Side-chain changes in a minibinder against a bacterial MPN domain-containing protein

The target was a bacterial MPN domain-containing protein: MRYDLVAERKGPDTKIGKARDVWEATKRFHRSRKEHFLVLTLNGAHQVIRLRIISIGIMNRCIVHPREVFLPAIQDGSVAVIIAHNHPSGQLEPSEEDKAITKRLVEAGDLLGISVLDHLILSKNGYFSFLEGGLL

The starting minibinder was: MSAAEREERRRRLLALLFDIPPDASEEEIERVAARIMAFLSGEESPERRAEFLELVRELAREVLRERRARRRRRRR

Folding the sequences together gives this model.
Amino acid sequence: MRYDLVAERKGPDTKIGKARDVWEATKRFHRSRKEHFLVLTLNGAHQVIRLRIISIGIMNRCIVHPREVFLPAIQDGSVAVIIAHNHPSGQLEPSEEDKAITKRLVEAGDLLGISVLDHLILSKNGYFSFLEGGLL
Amino acid sequence: MSAAEREERRRRLLALLFDIPPDASEEEIERVAARIMAFLSGEESPERRAEFLELVRELAREVLRERRARRRRRRR
């Protein structure tokens, strides 16, 4: 069964300096009942080029492959990305799967020269930043 | 990796990807993927290296498809 949907969306003209900026740019996903895996593609000034929706699931975990992140990043001409996904449950603690995919994406980004700057878990209760939490 | 090293990797990656001829064969894509891996990868396990090589192949194929689609749109 397929519950991933890749959708292209034009992101806001927002400069990212900290995790809260990402949280503000992703407000429409915080209370969503469906899990969205998002990529914000960034230019050299850390301005958002696009917010891209990589997958949409229903209360199930999605498996995100590095190609799903880095193909759009290359298409957008980005130098860096930030990844995010929401937890409909409200839980902010990263799962082991969240940690594993983050590590995999960071390694691929280092290989390609397109930095993964942070991973945010979003919810109605706030956010968790891998960078702020020392997991990056 | 420093910011300068990261920028150089990205620059070389993009140059190789966008220089692929529009009619490239699968063998030509494989050769480009190998060239990219030669300057990007270090000492990875064989399994991880195979995973990264496949990622680079898929990126090359998709970049080529997108370039072909853009050229068709501009000609119209």
């Amino acid at each position: 069964m397929r519950y991933d949907l890749v959708a292209e969306r034009k992101g806001p003209d927002t400069k990212i300096g900290k995790a809260r900026d990402v949280w503000e740019a992703t407000k429409r996903f915080h209370r969503s009942r469906k899990e969205h895996f998002l990529v914000l593609t960034l230019n050299g000034a850390h301005q958002v080029i696009r917010l891209r929706i990589i997958s949409i699931g229903i209360m199930n975990r999605c498996i995100v492959h590095p190609r799903e992140v880095f193909l759009p990043a290359i298409q957008d001409g980005s130098v860096a990305v930030i990844i995010a996904h929401n937890h409909p449950s409200g839980q902010l603690e990263p799962s082991e799967e969240d940690k594993a995919i983050t590590k995999r994406l960071v390694e691929a980004g280092d290989l390609l020269g397109i930095s993964v700057l942070d991973h945010l878990i979003l919810s109605k209760n706030g956010y968790f930043s891998f960078l702020e939490g020392g997991l990056l | 990796m420093s910011a300068a090293e990261r920028e150089e990797r990205r620059r070389r990656l993009l140059a190789l990807l966008f220089d692929i001829p529009p009619d490239a064969s699968e063998e030509e894509i494989e050769r480009v993927a190998a060239r990219i891996m030669a300057f990007l990868s270090g000492e990875e396990s064989p399994e991880r290296r195979a995973e990264f090589l496949e990622l680079v192949r898929e990126l090359a194929r998709e970049v080529l498809r997108e370039r072909r689609a853009r050229r068709r749109r501009r000609r119209r």

All structures and outcomes here were computed, so "better" and "worse" reflect predictions about the interface and not measurements of affinity.

The starting sequence served as the working design. Design 1 changed binder Arg6 to Ser, Arg10 to Gln and Leu17 to Val, all in helix 1. On the target, Arg6 had touched Gly113 and hydrogen-bonded to Ser115, Arg10 had lain against Val79, Gly113 and Ile114, and Leu17 had grazed Ile74. Predicted binding was far worse, and the binder could not be placed reliably. Shortening both arginines may have released the target's Gly113–Ser115 loop.

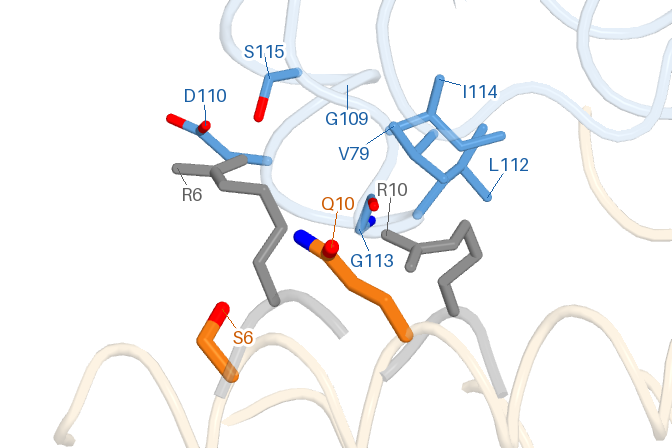
Arg6 to Ser and Arg10 to Gln overlaid on the working design's pose, with old side chains gray, new ones orange and target residues, including Val79, Gly113 and Ser115, blue. Only one of the repeated predictions is pictured each time, with dashes for its possible hydrogen bonds; only those that persist from model to model count as bonds in the text.

Design 2 combined Arg9 to Tyr, Leu13 to Phe and Val56 to Ile. Arg9 had hydrogen-bonded to the backbone of target Leu111, while Leu13 and, marginally, Val56 of helix 3 had touched target Leu112. This design was predicted to bind far worse and gave no dependable pose. A lost hydrogen bond or crowding around Leu112 could have been responsible.

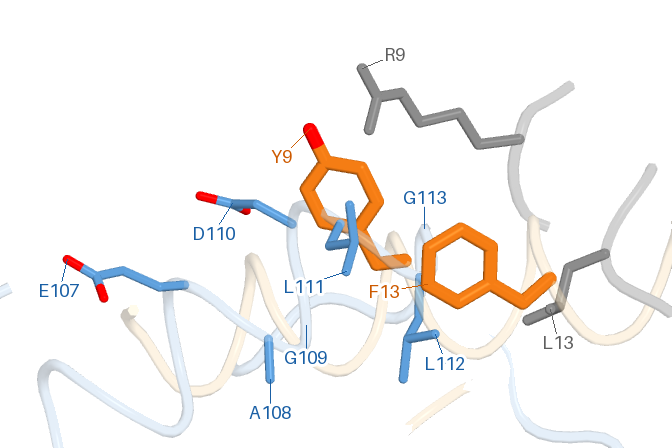
Arg9 to Tyr and Leu13 to Phe, overlaid near target Leu111 and Leu112.

In design 3, the only change was Glu58 to Arg in helix 3, where the glutamate had formed a salt bridge with target Arg67. Binding was predicted to be far worse. The new contacts were uncertain, but the reversal probably turned attraction into repulsion.

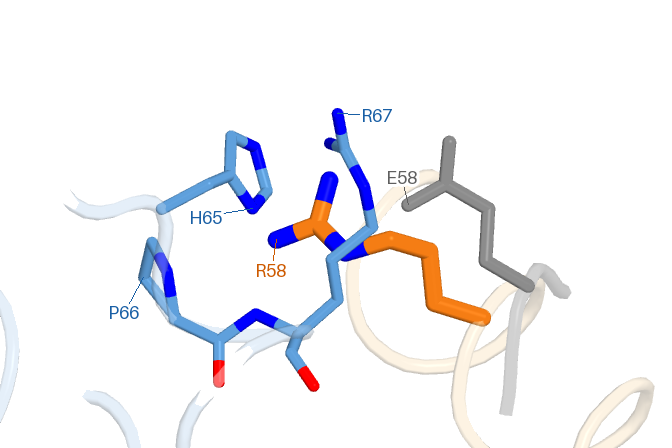
Glu58 to Arg, overlaid near target Pro66 and Arg67.

Design 4 changed Val63 to Ala, trimming a helix 3 residue that had only brushed target Leu71 and Ile74. It was predicted to bind far worse, with no settled placement. Such light contacts did not explain so large a loss.

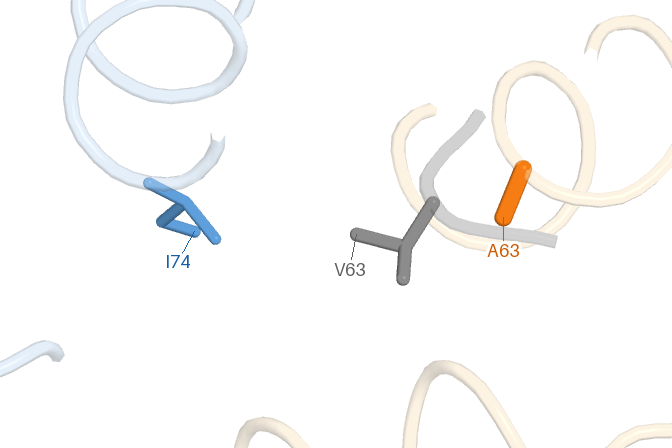
Val63 to Ala beside target Ile74.

Design 5 carried Arg31 to Glu in helix 2, with Glu54 to Arg and Leu55 to Ile in helix 3. Only Leu55 had consistently touched the target, at Pro66 and Arg67. The prediction was for far worse binding, and the pose was unresolved. Isoleucine branches close to the backbone and may have fitted poorly, although either charge reversal could have contributed.

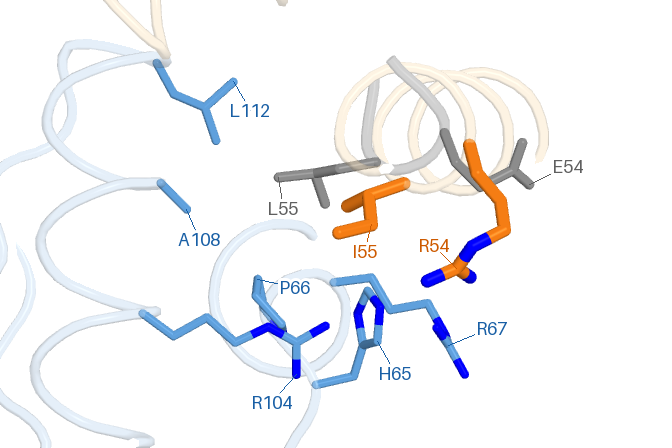
Leu55 to Ile and Glu54 to Arg, overlaid near target Pro66, Arg67 and Arg104.

Design 6 changed Arg6 to Glu, Arg9 to Glu and Glu66 to Gln. The arginines had hydrogen-bonded to target Ser115 and the Leu111 backbone, respectively, and Glu66 had skimmed target Gln75. Predicted binding was far worse, and no trustworthy complex emerged. Glutamate cannot donate hydrogen bonds as arginine does, and it may also have been repelled by target Asp110.

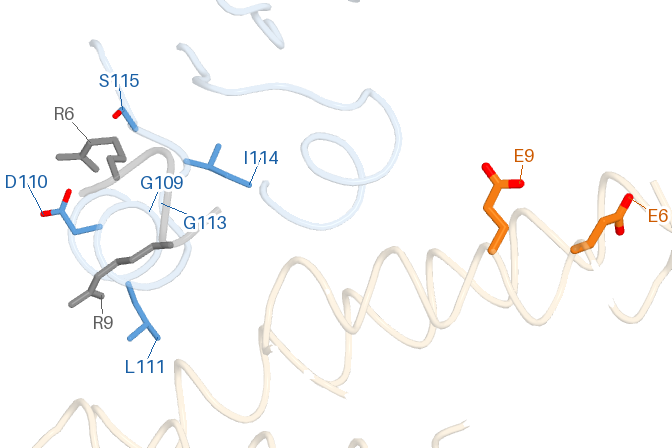
Arg6 to Glu and Arg9 to Glu, overlaid near target Asp110, Leu111 and Ser115.

Design 7 changed Arg10 to Ile alone. Besides resting on target Val79 and Ile114, the arginine had hydrogen-bonded to the backbone of target Gly113. The design was predicted to bind far worse. Its contacts could not be assigned, but a short, nonpolar side chain presumably could not replace that bond.

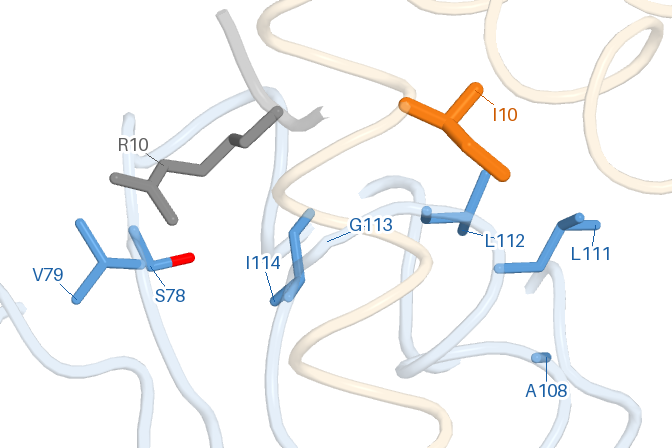
Arg10 to Ile, overlaid near target Val79, Gly113 and Ile114.

Design 8 brought together Arg10 to Asp, Arg49 to Leu and Glu62 to Arg. Arg10 had held the target loop at Gly113, Glu62 had leaned on target Leu71, and Arg49 had lacked a regular target partner. Modelled binding was far worse, with no reliable arrangement. Losing Arg10 might have sufficed, given design 7, but the changes were not separated.

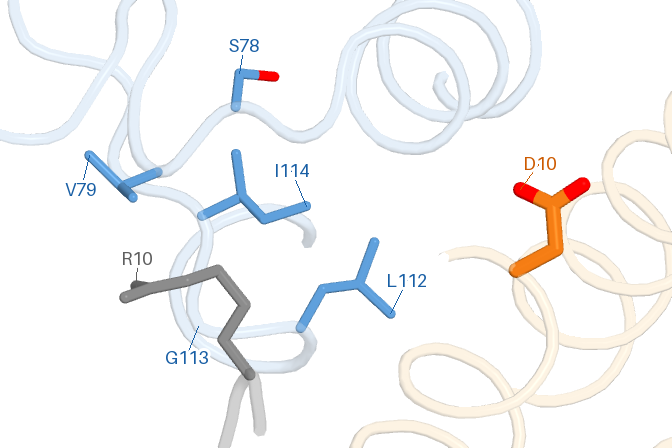
Arg10 to Asp, overlaid near target Val79, Gly113 and Ile114.

Design 9 changed Met1 to Ala, Arg6 to His and Leu59 to Pro. On the target, these residues had met Asp110, the Gly113–Ser115 loop, and a hydrophobic patch of Phe70, Leu71, Ile74 and Leu112, respectively. The design was predicted to bind far worse and could not be positioned with confidence. Proline may have distorted helix 3 and uncovered the patch, though the other changes could also have mattered.

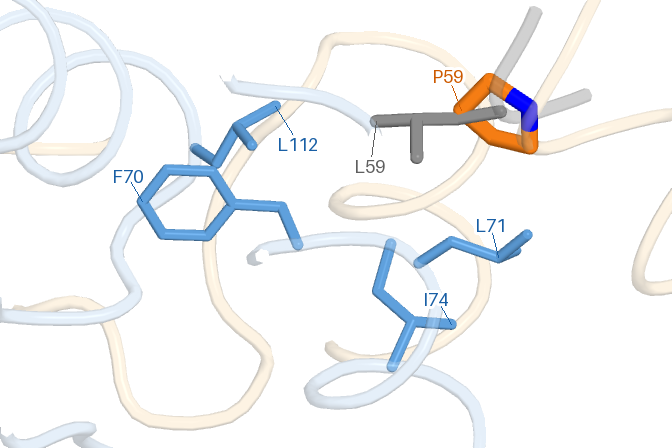
Leu59 to Pro, overlaid near target Phe70, Leu71, Ile74 and Leu112.

Design 10 changed Phe52 to Ile in helix 3, where the ring had lain against Glu107, Ala108 and Leu111 of a target helix. Far worse binding was predicted, and the new contacts were undefined. A branched side chain may have matched this surface less well than a flat ring.

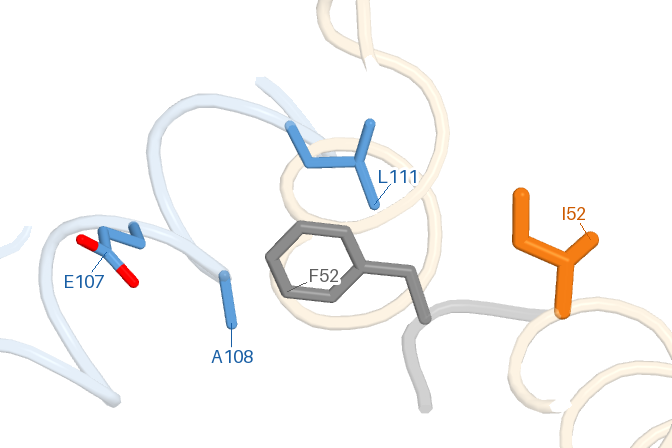
Phe52 to Ile, overlaid near target Glu107, Ala108 and Leu111.

Design 11 changed Phe52 to Met, replacing the same ring on the same target helix. It was predicted to bind worse, though less severely than design 10, and again lacked a secure pose. Flexible methionine perhaps adapted more readily than isoleucine without reproducing the ring's shape.

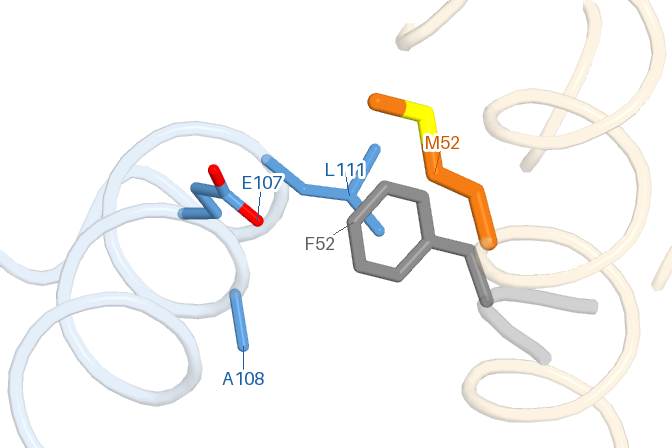
Phe52 to Met beside target Glu107, Ala108 and Leu111.

In design 12, the change was Glu51 to Arg, at a helix 3 position that had formed a salt bridge with target Arg104. Predicted binding was far worse. No clear pose was obtained, and repulsion between the arginines was the likely cause.

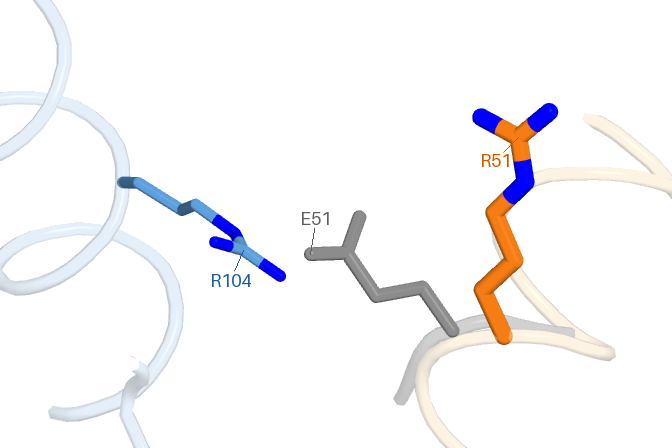
Glu51 to Arg, overlaid near target Arg104.

Design 13 changed Arg10 to Leu, where the arginine had reached target Val79, Gly113 and Ile114. It was predicted to bind far worse, and its placement was uncertain. Leucine suits helices well, so the missing reach and hydrogen bond seemed a likelier explanation than a weakened helix.

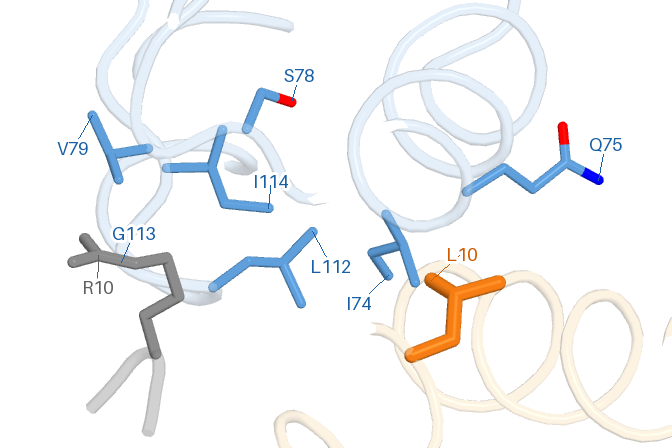
Arg10 to Leu, overlaid near target Val79, Gly113 and Ile114.

Design 14 combined Arg6 to Gln, Leu55 to Ile and Glu58 to Arg. Arg6 had bonded to target Ser115, Leu55 had touched target Pro66 and Arg67, and Glu58 had paired with that same arginine. Binding was predicted to be far worse, without a dependable structure. Glu58 to Arg had been very costly alone, so little could be inferred about the other changes.

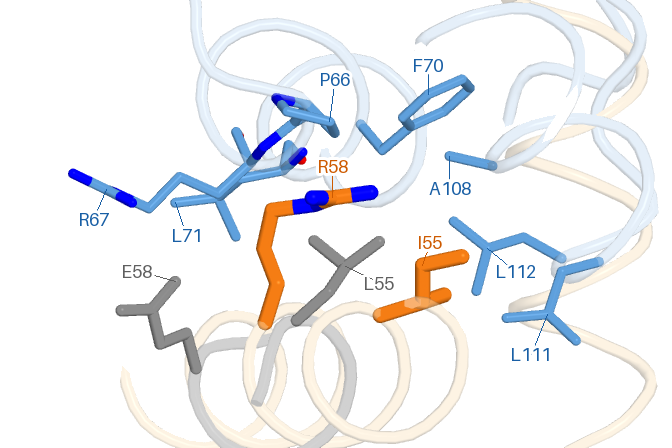
Leu55 to Ile and Glu58 to Arg, overlaid near target Pro66 and Arg67.

Design 15 changed Leu13 to Arg, Leu17 to Tyr and Phe52 to Leu. On the target, Leu13 had contacted Leu112, Leu17 had just reached Ile74, and Phe52 had covered Glu107, Ala108 and Leu111. The design was predicted to bind far worse, and its interface was unresolved. A charge beside hydrophobic Leu112 and the loss of the ring were both plausible causes.

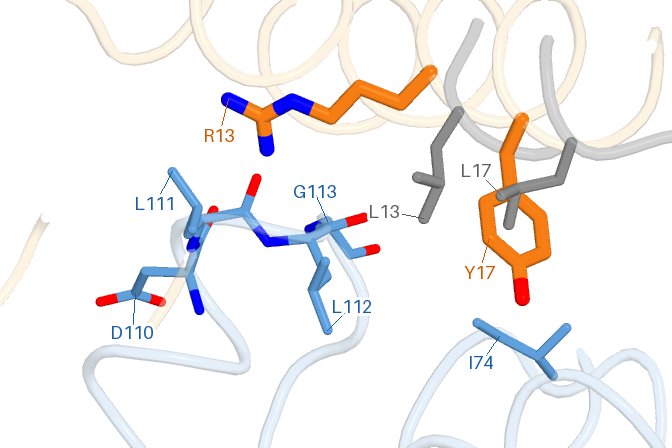
Leu13 to Arg and Leu17 to Tyr, overlaid near target Ile74 and Leu112.

Design 16 changed Glu62 to Ile in helix 3, where the glutamate had rested against target Leu71. Predicted binding was worse, leaving the starting sequence as the working design. The new contacts were unclear, but the position may have needed a polar or acidic group despite its hydrophobic neighbor.

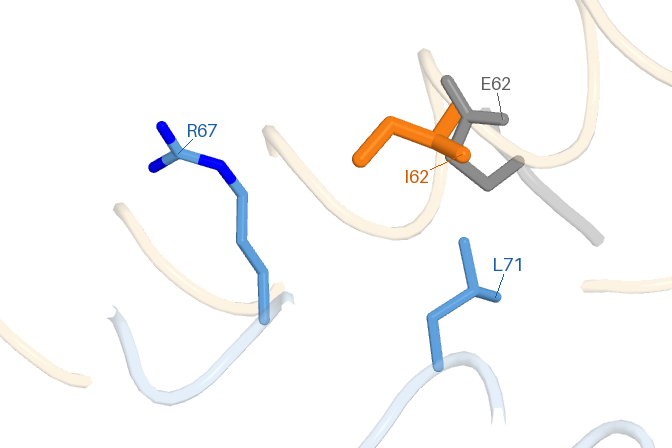
Glu62 to Ile beside target Arg67 and Leu71.

Design 17 changed Phe52 to His, where the phenyl ring had met target Glu107, Ala108 and Leu111. It was predicted to bind far better and became the working design. His52 kept the same partners, while binder Arg9 gained a hydrogen bond to the backbone of target Asp110 and settled against target Leu111. Unlike isoleucine, methionine or leucine, histidine preserved a flat ring, and its smaller, more polar form may have better suited a site bordered by Glu107.

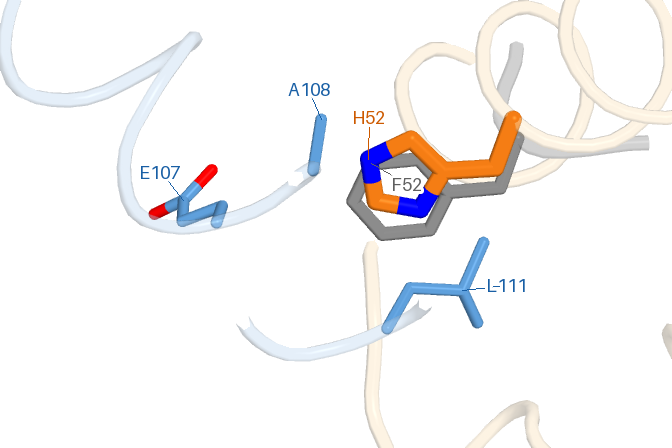
Phe52 to His beside target Glu107, Ala108 and Leu111.

Design 18 kept His52 and changed Glu58 to Asp, Glu62 to Asp and Glu66 to Gln. In the working design, Glu58 had paired with target Arg67, Glu62 had touched target Leu71 and hydrogen-bonded to target Gln75, and Glu66 had made no lasting target contact. The design was predicted to bind better, and all three changes were retained. Both aspartates preserved the earlier interactions, and Gln66 lightly touched Gln75. Shorter acids may have lost less freedom of motion in the complex, but the nearly identical contacts did not explain the gain, and no single change could be credited.

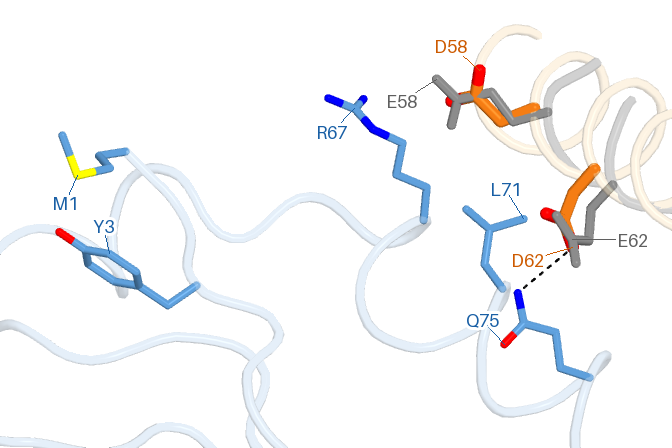
Glu58 to Asp and Glu62 to Asp beside target Arg67, Leu71 and Gln75.

Design 18 was the best overall, carrying His52, Asp58, Asp62 and Gln66. Its interface was modelled with confidence, and it was predicted to bind far better than the starting design.

Its sequence was: MSAAEREERRRRLLALLFDIPPDASEEEIERVAARIMAFLSGEESPERRAEHLELVRDLARDVLRQRRARRRRRRR

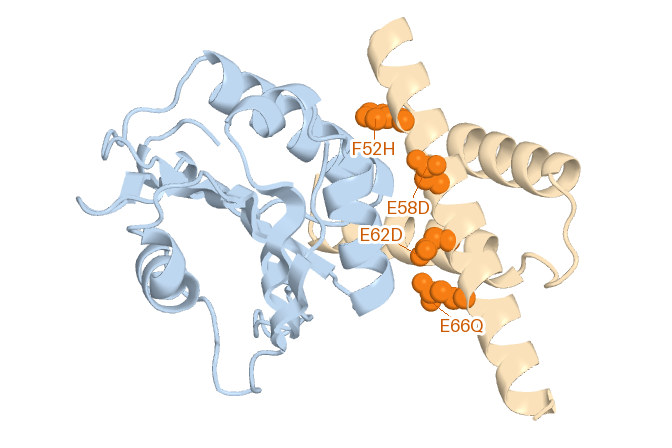
The final complex, with the target pale blue, the binder pale orange and the side chains that differ from the start shown as orange spheres.

Overall, the predictions favored a hydrophobic center surrounded by matched polar contacts. Binder leucines 13, 14, 40, 55 and 59 covered target Pro66, Leu71, Ile74, Leu111 and Leu112, although none was changed alone. On helix 1, arginines 6, 9 and 10 supplied long hydrogen-bond donors to the target stretch from Asp110 to Ser115, with the clearest evidence for Arg10. On helix 3, the predictions favored a flat ring at position 52, preferably histidine, along with acids at 51 and 58 facing target Arg104 and Arg67, and an acid at 62 near target Gln75. They argued against arginine at 51 or 58, aliphatic side chains at 10, 52 or 62, and trimming Val63 to alanine.